Nanobody design against a DUF3791 domain

A phenylalanine, set among acidic side chains on a helical surface, was the most distinctive residue of this site. It belonged to a DUF3791 domain-containing protein from Bacillota, and the binder was a nanobody.

Target sequence: MNKKSEIVFMQVRLLRLASEEWHMPIQKVNILFDQYGILKFIEDCYDVFHMEGDYAVFDEIKTLLKNKGVDVSAEII

Starting nanobody: QVQLVESGGGLVQAGASLRLSCAASGSFSGPDYEVLGWYRQAPGKQRELVAAILSPKIRTNYADSVKGRFTISRDRAKNMVYLQMNSLKPEDTAVYYCNFSSLYGSKSSDSWGQGTQVTVSS

The two are predicted to dock like this:
Amino acid sequence: MNKKSEIVFMQVRLLRLASEEWHMPIQKVNILFDQYGILKFIEDCYDVFHMEGDYAVFDEIKTLLKNKGVDVSAEII
Amino acid sequence: QVQLVESGGGLVQAGASLRLSCAASGSFSGPDYEVLGWYRQAPGKQRELVAAILSPKIRTNYADSVKGRFTISRDRAKNMVYLQMNSLKPEDTAVYYCNFSSLYGSKSSDSWGQGTQVTVSS
């Protein structure tokens, strides 16, 4: 499997994980991730993250959003 | 656009140490994140990761072949990234490149240096 495909798979896994953890429809997660550059963040950090579990990457995503002032609890339906 | 200049390469014998430096200029002030990495390419091989560092929340990763021997570090005040290379082996012979990726709001930066040669003789 090439690196580009591995990055896309990680991005998809993190979208699903965030949807499940936040009880948020995946379409809203996709809008949120797009708005705050999370898919690019995953791509840029792939070489740092790819040996880590998905929950470790999710922690980094939560940290990035918190530092941008994003309140995910306000986005839950 | 971030400009990157690598230095510190050279010819050394096996078992020696070298320290590579990467000077970055033109970076964002207060970025959302920065990822800096050292990559290497030997003749006839694909470019491969050596070490990467994420900031401001520090996380590092190393290629298995360099763990315990190489250390990546960053001086944010000087916009410098270092690769300390100890116990060098002939297999470490390559051109070493610095890479910088960053995001500030909607603005991104992705840059590569020109490379510095490291040659390790047996």

Every structure and binding effect described here was inferred by computation, and none was observed. Residues are numbered sequentially along each chain, without an antibody scheme.

At the start, the nanobody's Y33 lay against that phenylalanine, target F41. Its CDR2 reached target V48, F49, E52 and E60, while CDR3 met target K40 and D44. Each variant was compared with the reference, the best design up to that point.

1. On a quick pass, L54R with S106G seemed to help predicted binding. In CDR2, leucine had rested on target V48 and F49; arginine kept V48 and added salt bridges to E52 and E60, although binder R59 lost its bridge to E52. In CDR3, S106 had made no lasting contact, and glycine brushed target Q35, Y36 and G37. A cation suits this acidic patch, but neither mutation was tested alone. Both entered the reference.

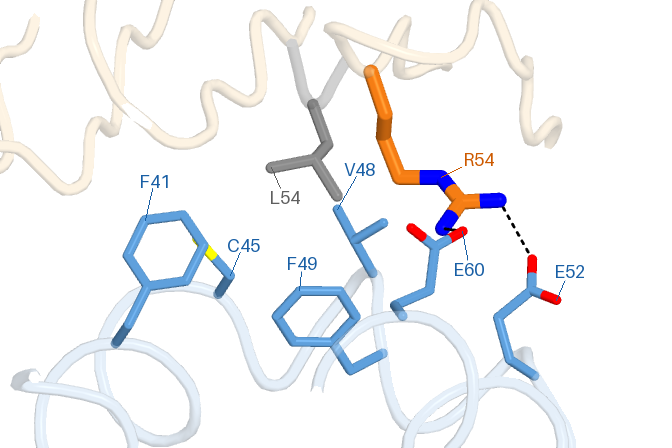
L54R near target V48, F49, E52 and E60, with the old side chain gray, the new one orange and target residues blue. Dashes in these pictures mark polar contacts in a single prediction; the text counts only contacts that most of the models share.

2. The predicted outcome of N61S with S108D was a large loss of target engagement. N61 in CDR2 had touched target M51 and hydrogen-bonded to E52, whereas serine hardly reached either. S108 in CDR3 had fitted against target K40 and F41 and hydrogen-bonded to D44. Aspartate gained a salt bridge to K40 but put negative charge beside D44. Either change could have been costly, and neither was kept.

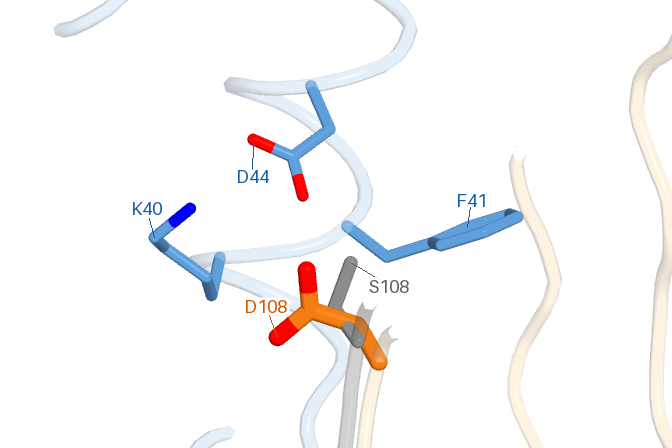
S108D beside target K40, F41 and D44.

3. Had R54Q and S108T been adopted, the target would have been held much more weakly, by prediction. Glutamine replaced the salt bridges to target E52 and E60 with a hydrogen bond to E52. Threonine stayed against target K40 and F41 but lost the hydrogen bond to D44, and binder N61 also lost its contacts. The cost could not be divided between the two mutations.

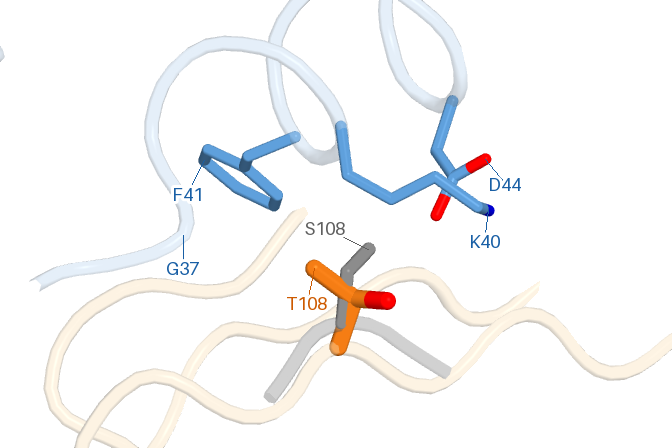
S108T with target G37, K40, F41 and D44.

4. K57R appeared to help binding in the model. In the reference, this CDR2 lysine had no persistent partner. Arginine formed salt bridges with target D59 and E60, while binder R54 gave up its bridge to E60. The charge was unchanged, so the gain probably came from the reach and broad hydrogen-bonding edge of the guanidinium group. R57 was carried forward.

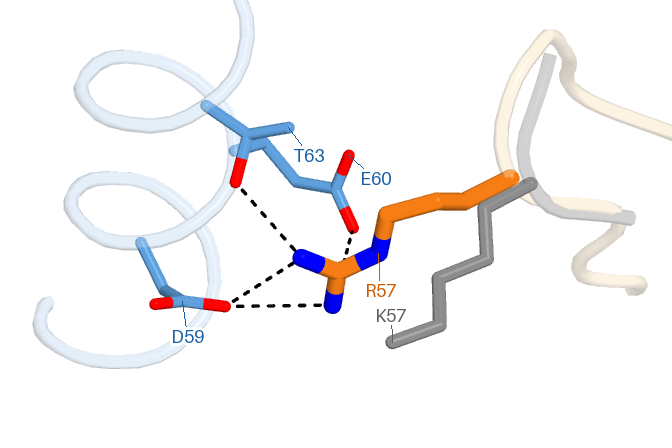
K57R facing target D59, E60 and T63.

5. For N61Y with S108Q, the computed outcome was a large loss. The reference had used N61 against target M51 and E52, and S108 against K40, F41 and D44. With larger residues at both positions, the nanobody could not be placed reliably, so there were no new contacts to interpret. The pair was discarded.

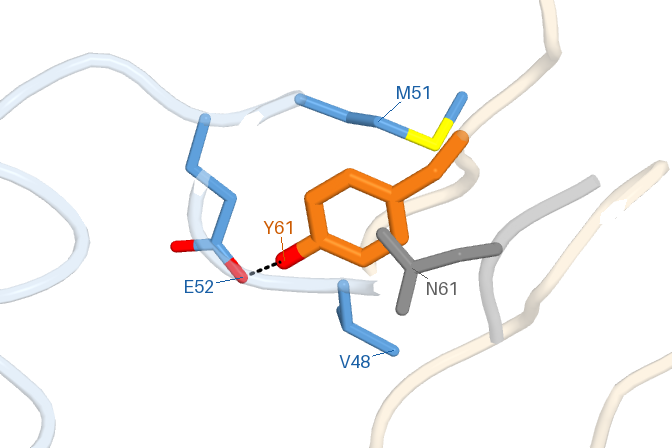
N61Y with target V48, M51 and E52.

6. With S108K alone, the target was expected to be held far more weakly. Lysine might seem a good partner for target D44, but serine's snug, hydrogen-bonded fit gave way to an uncertain binding position. Plausibly, the long cation had too little room and was repelled by target K40. Serine stayed.

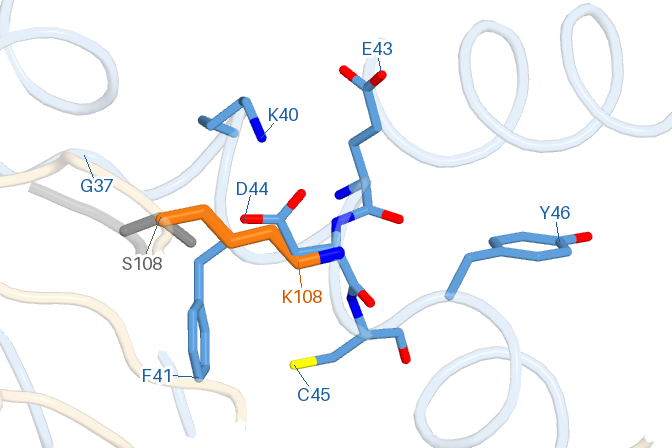
S108K laid onto the earlier design's pose, near target K40, F41, E43 and D44.

7. A quick look at R57N suggested that it hurt predicted binding. The salt bridges to target D59 and E60 disappeared, and the shorter, neutral asparagine only grazed T63. Together with the lysine comparison, this suggested that both charge and side-chain shape mattered here. Arginine was retained.

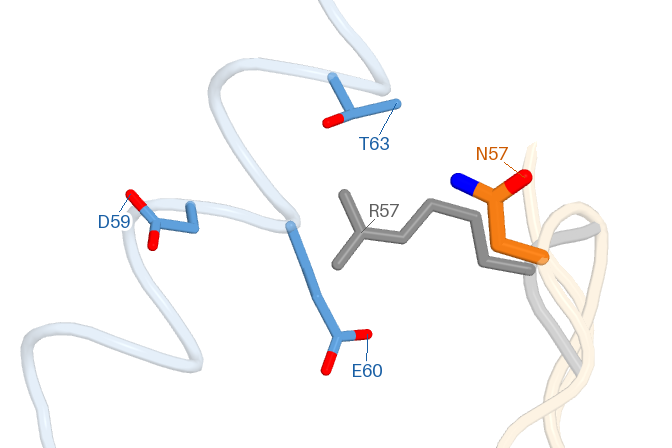
R57N opposite target D59, E60 and T63.

8. The modelled outcome of S101V was essentially no change in engagement. This CDR3 serine had only skimmed target F41, D44 and C45, and valine settled against them. Binder G106 also gained a backbone hydrogen bond to target G37, but binder Y33 lost contact with target F49, and binder V35 with F41. Gains and losses may have cancelled, and the reference stood.

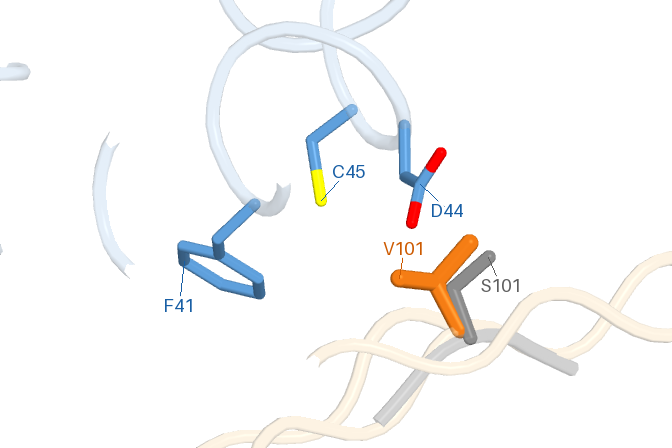
S101V next to target F41, D44 and C45.

9. Adopting R59Y would have loosened the predicted hold on the target. This CDR2 arginine had made only glancing contact with target E60. Tyrosine lay against E60, and binder R54 regained its bridge there, while binder D32 lost contact with target L64. These contacts did not readily explain the decline, though removing a cation near an acidic surface may have contributed. R59 remained.

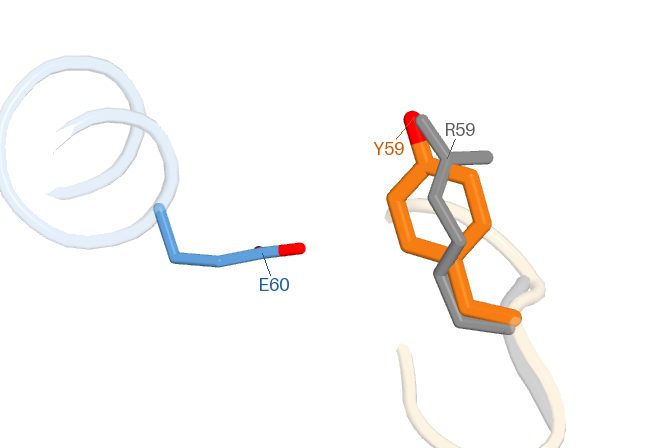
R59Y beside target E60.

10. Y33S seemed to help computed binding. The CDR1 tyrosine had spread over target F41, F49, E60 and L64 and hydrogen-bonded to E60; serine touched only F41. Elsewhere, binder V35 and R54 reached target F49, and framework Y39 hydrogen-bonded to target D47. Removing the ring may have let its neighbours seat better, a reminder that a residue with extensive contacts need not be the best choice. S33 joined the reference.

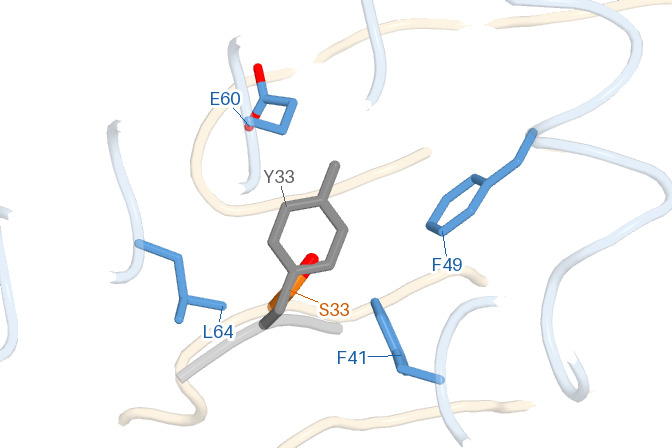
Y33S among target F41, F49, E60 and L64.

11. The predicted result of G106N was a large loss of engagement. Glycine had made a backbone-to-backbone hydrogen bond with target G37, and with asparagine no dependable arrangement of the complex emerged. Such a close approach may favor glycine's small size or conformational freedom, although the starting design had accommodated serine without that bond. Glycine was kept.

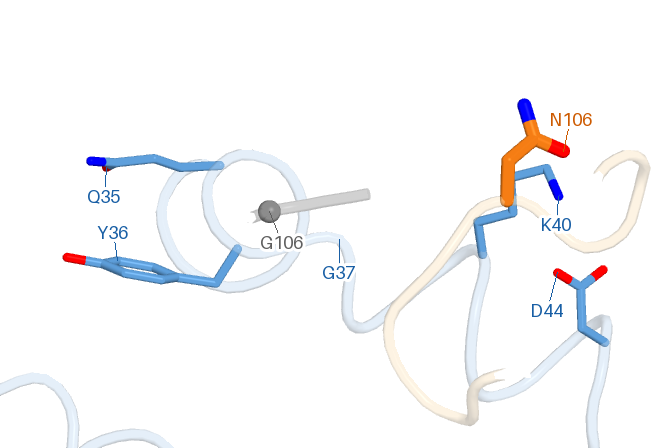
G106N laid onto the earlier design's pose, near target Q35, Y36, G37, K40 and D44.

12. With N61F, the target was expected to be held about equally tightly. Phenylalanine gave up the hydrogen bond to target E52 and instead covered V48, M51 and E52, apparently an even exchange. Since a ring was tolerated here, S108Q became the likelier culprit in variant 5, though tyrosine itself was never tested alone. N61 stayed.

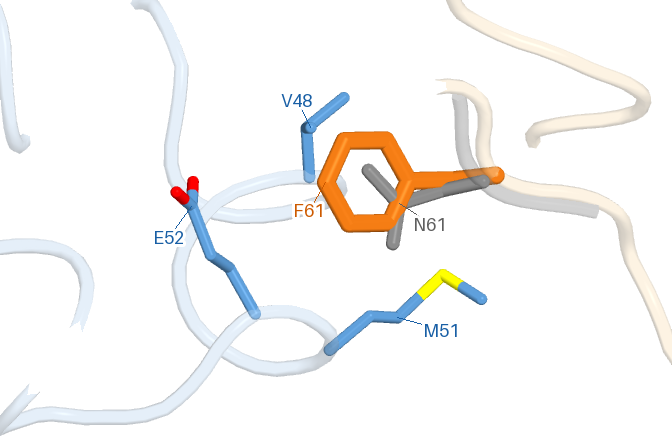
N61F against target V48, M51 and E52.

13. D32Q appeared to hurt predicted binding severely. In CDR1, glutamine still touched target L64 and K68, as aspartate had, but could not form the salt bridge to K68. Binder S33 gained a hydrogen bond to target E60, while binder R54 and R57 lost some packing. The ion pair probably anchored this edge of the interface, and D32 was retained.

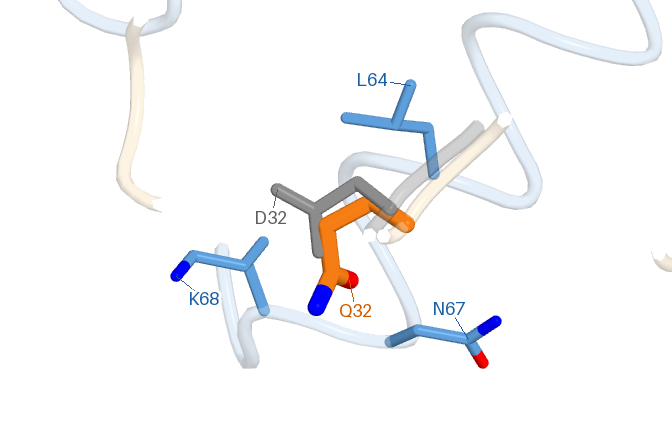
D32Q near target L64, N67 and K68.

14. The computed outcome of S101V with S109Q was an improvement. Valine again made fuller contact with target F41, D44 and C45, and binder S33 gained a hydrogen bond to target E60. At CDR3 position 109, glutamine only brushed target D44, as serine had. Valine alone had been neutral, but Y33 was present then, so the gain could have come from Q109, from valine's new surroundings, or from both. The pair was carried forward.

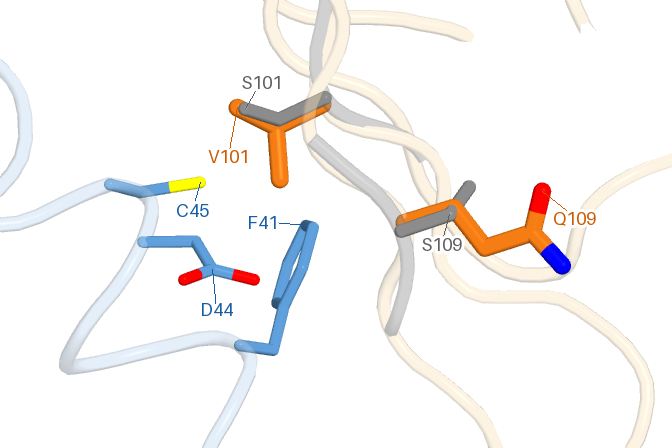
S101V and S109Q, with target F41, D44 and C45.

15. Had R54K been adopted, the predicted hold would have been about the same. Lysine preserved the salt bridges to target E52 and E60, although binder R57 lost its own bridge to E60. This suggested that position 54 could use either long cation, unlike position 57. The reference kept arginine.

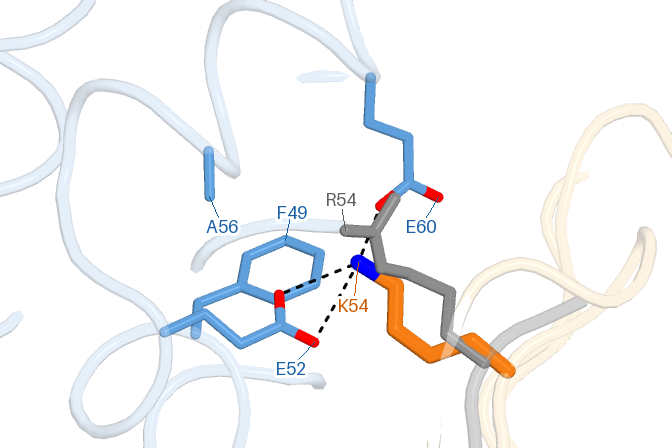
R54K among target F49, E52, A56 and E60.

16. On a quick pass, R57N with S108K seemed to hurt modelled binding badly. R57 had bridged target D59 and E60 and hydrogen-bonded to T63, while S108 had hydrogen-bonded to target K40 and D44. The variant had no trustworthy placement on the target. Each mutation had already been unfavorable alone, and neither was kept.

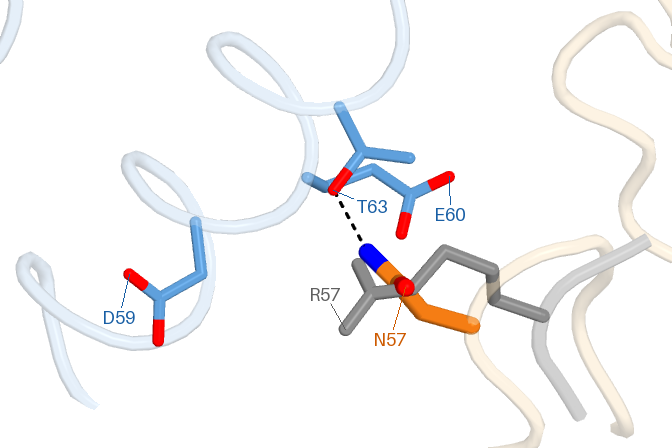
R57N with target D59, E60 and T63.

The best design overall was variant 14, carrying Y33S, L54R, K57R, S101V, S106G and S109Q. It was predicted to bind far better than the start, with a confidently modelled interface.

Final nanobody: QVQLVESGGGLVQAGASLRLSCAASGSFSGPDSEVLGWYRQAPGKQRELVAAIRSPRIRTNYADSVKGRFTISRDRAKNMVYLQMNSLKPEDTAVYYCNFVSLYGGKSQDSWGQGTQVTVSS

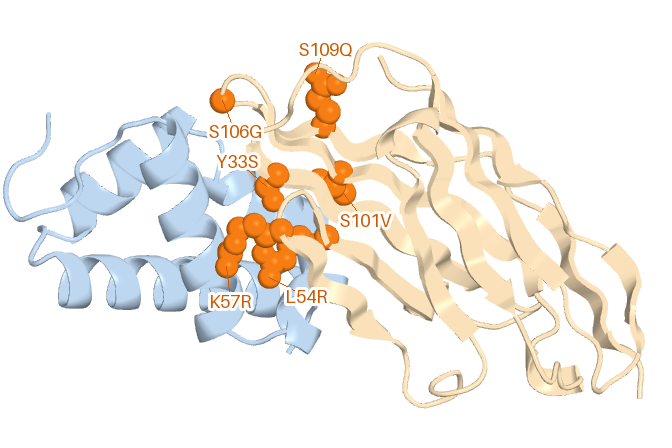
The final complex, with the target pale blue, the binder pale orange and side chains that differ from the start as orange spheres.

For this target, the predictions favored cations in CDR2 facing the acidic patch of E52, D59 and E60: arginine or lysine at binder position 54, and arginine at 57 and 59. At the edge, they favored an acidic residue at binder position 32, paired with target K68. Binder position 61 accepted either asparagine or phenylalanine beside target M51 and E52.

Around target F41, the favored design used serine at binder position 33, with V101 and L103 supplying nonpolar contact. Binder V35 and framework Y39 and L49 covered the neighbouring stretch from target C45 to M51, though these were never varied. In CDR3, the predictions favored glycine at 106 near target G37 and serine at 108 between target K40 and D44. Every variant that replaced S108 fared far worse, although only lysine was tested alone. The changes to avoid were therefore those that neutralized binder positions 32, 57 or 59, or crowded positions 33, 106 or 108.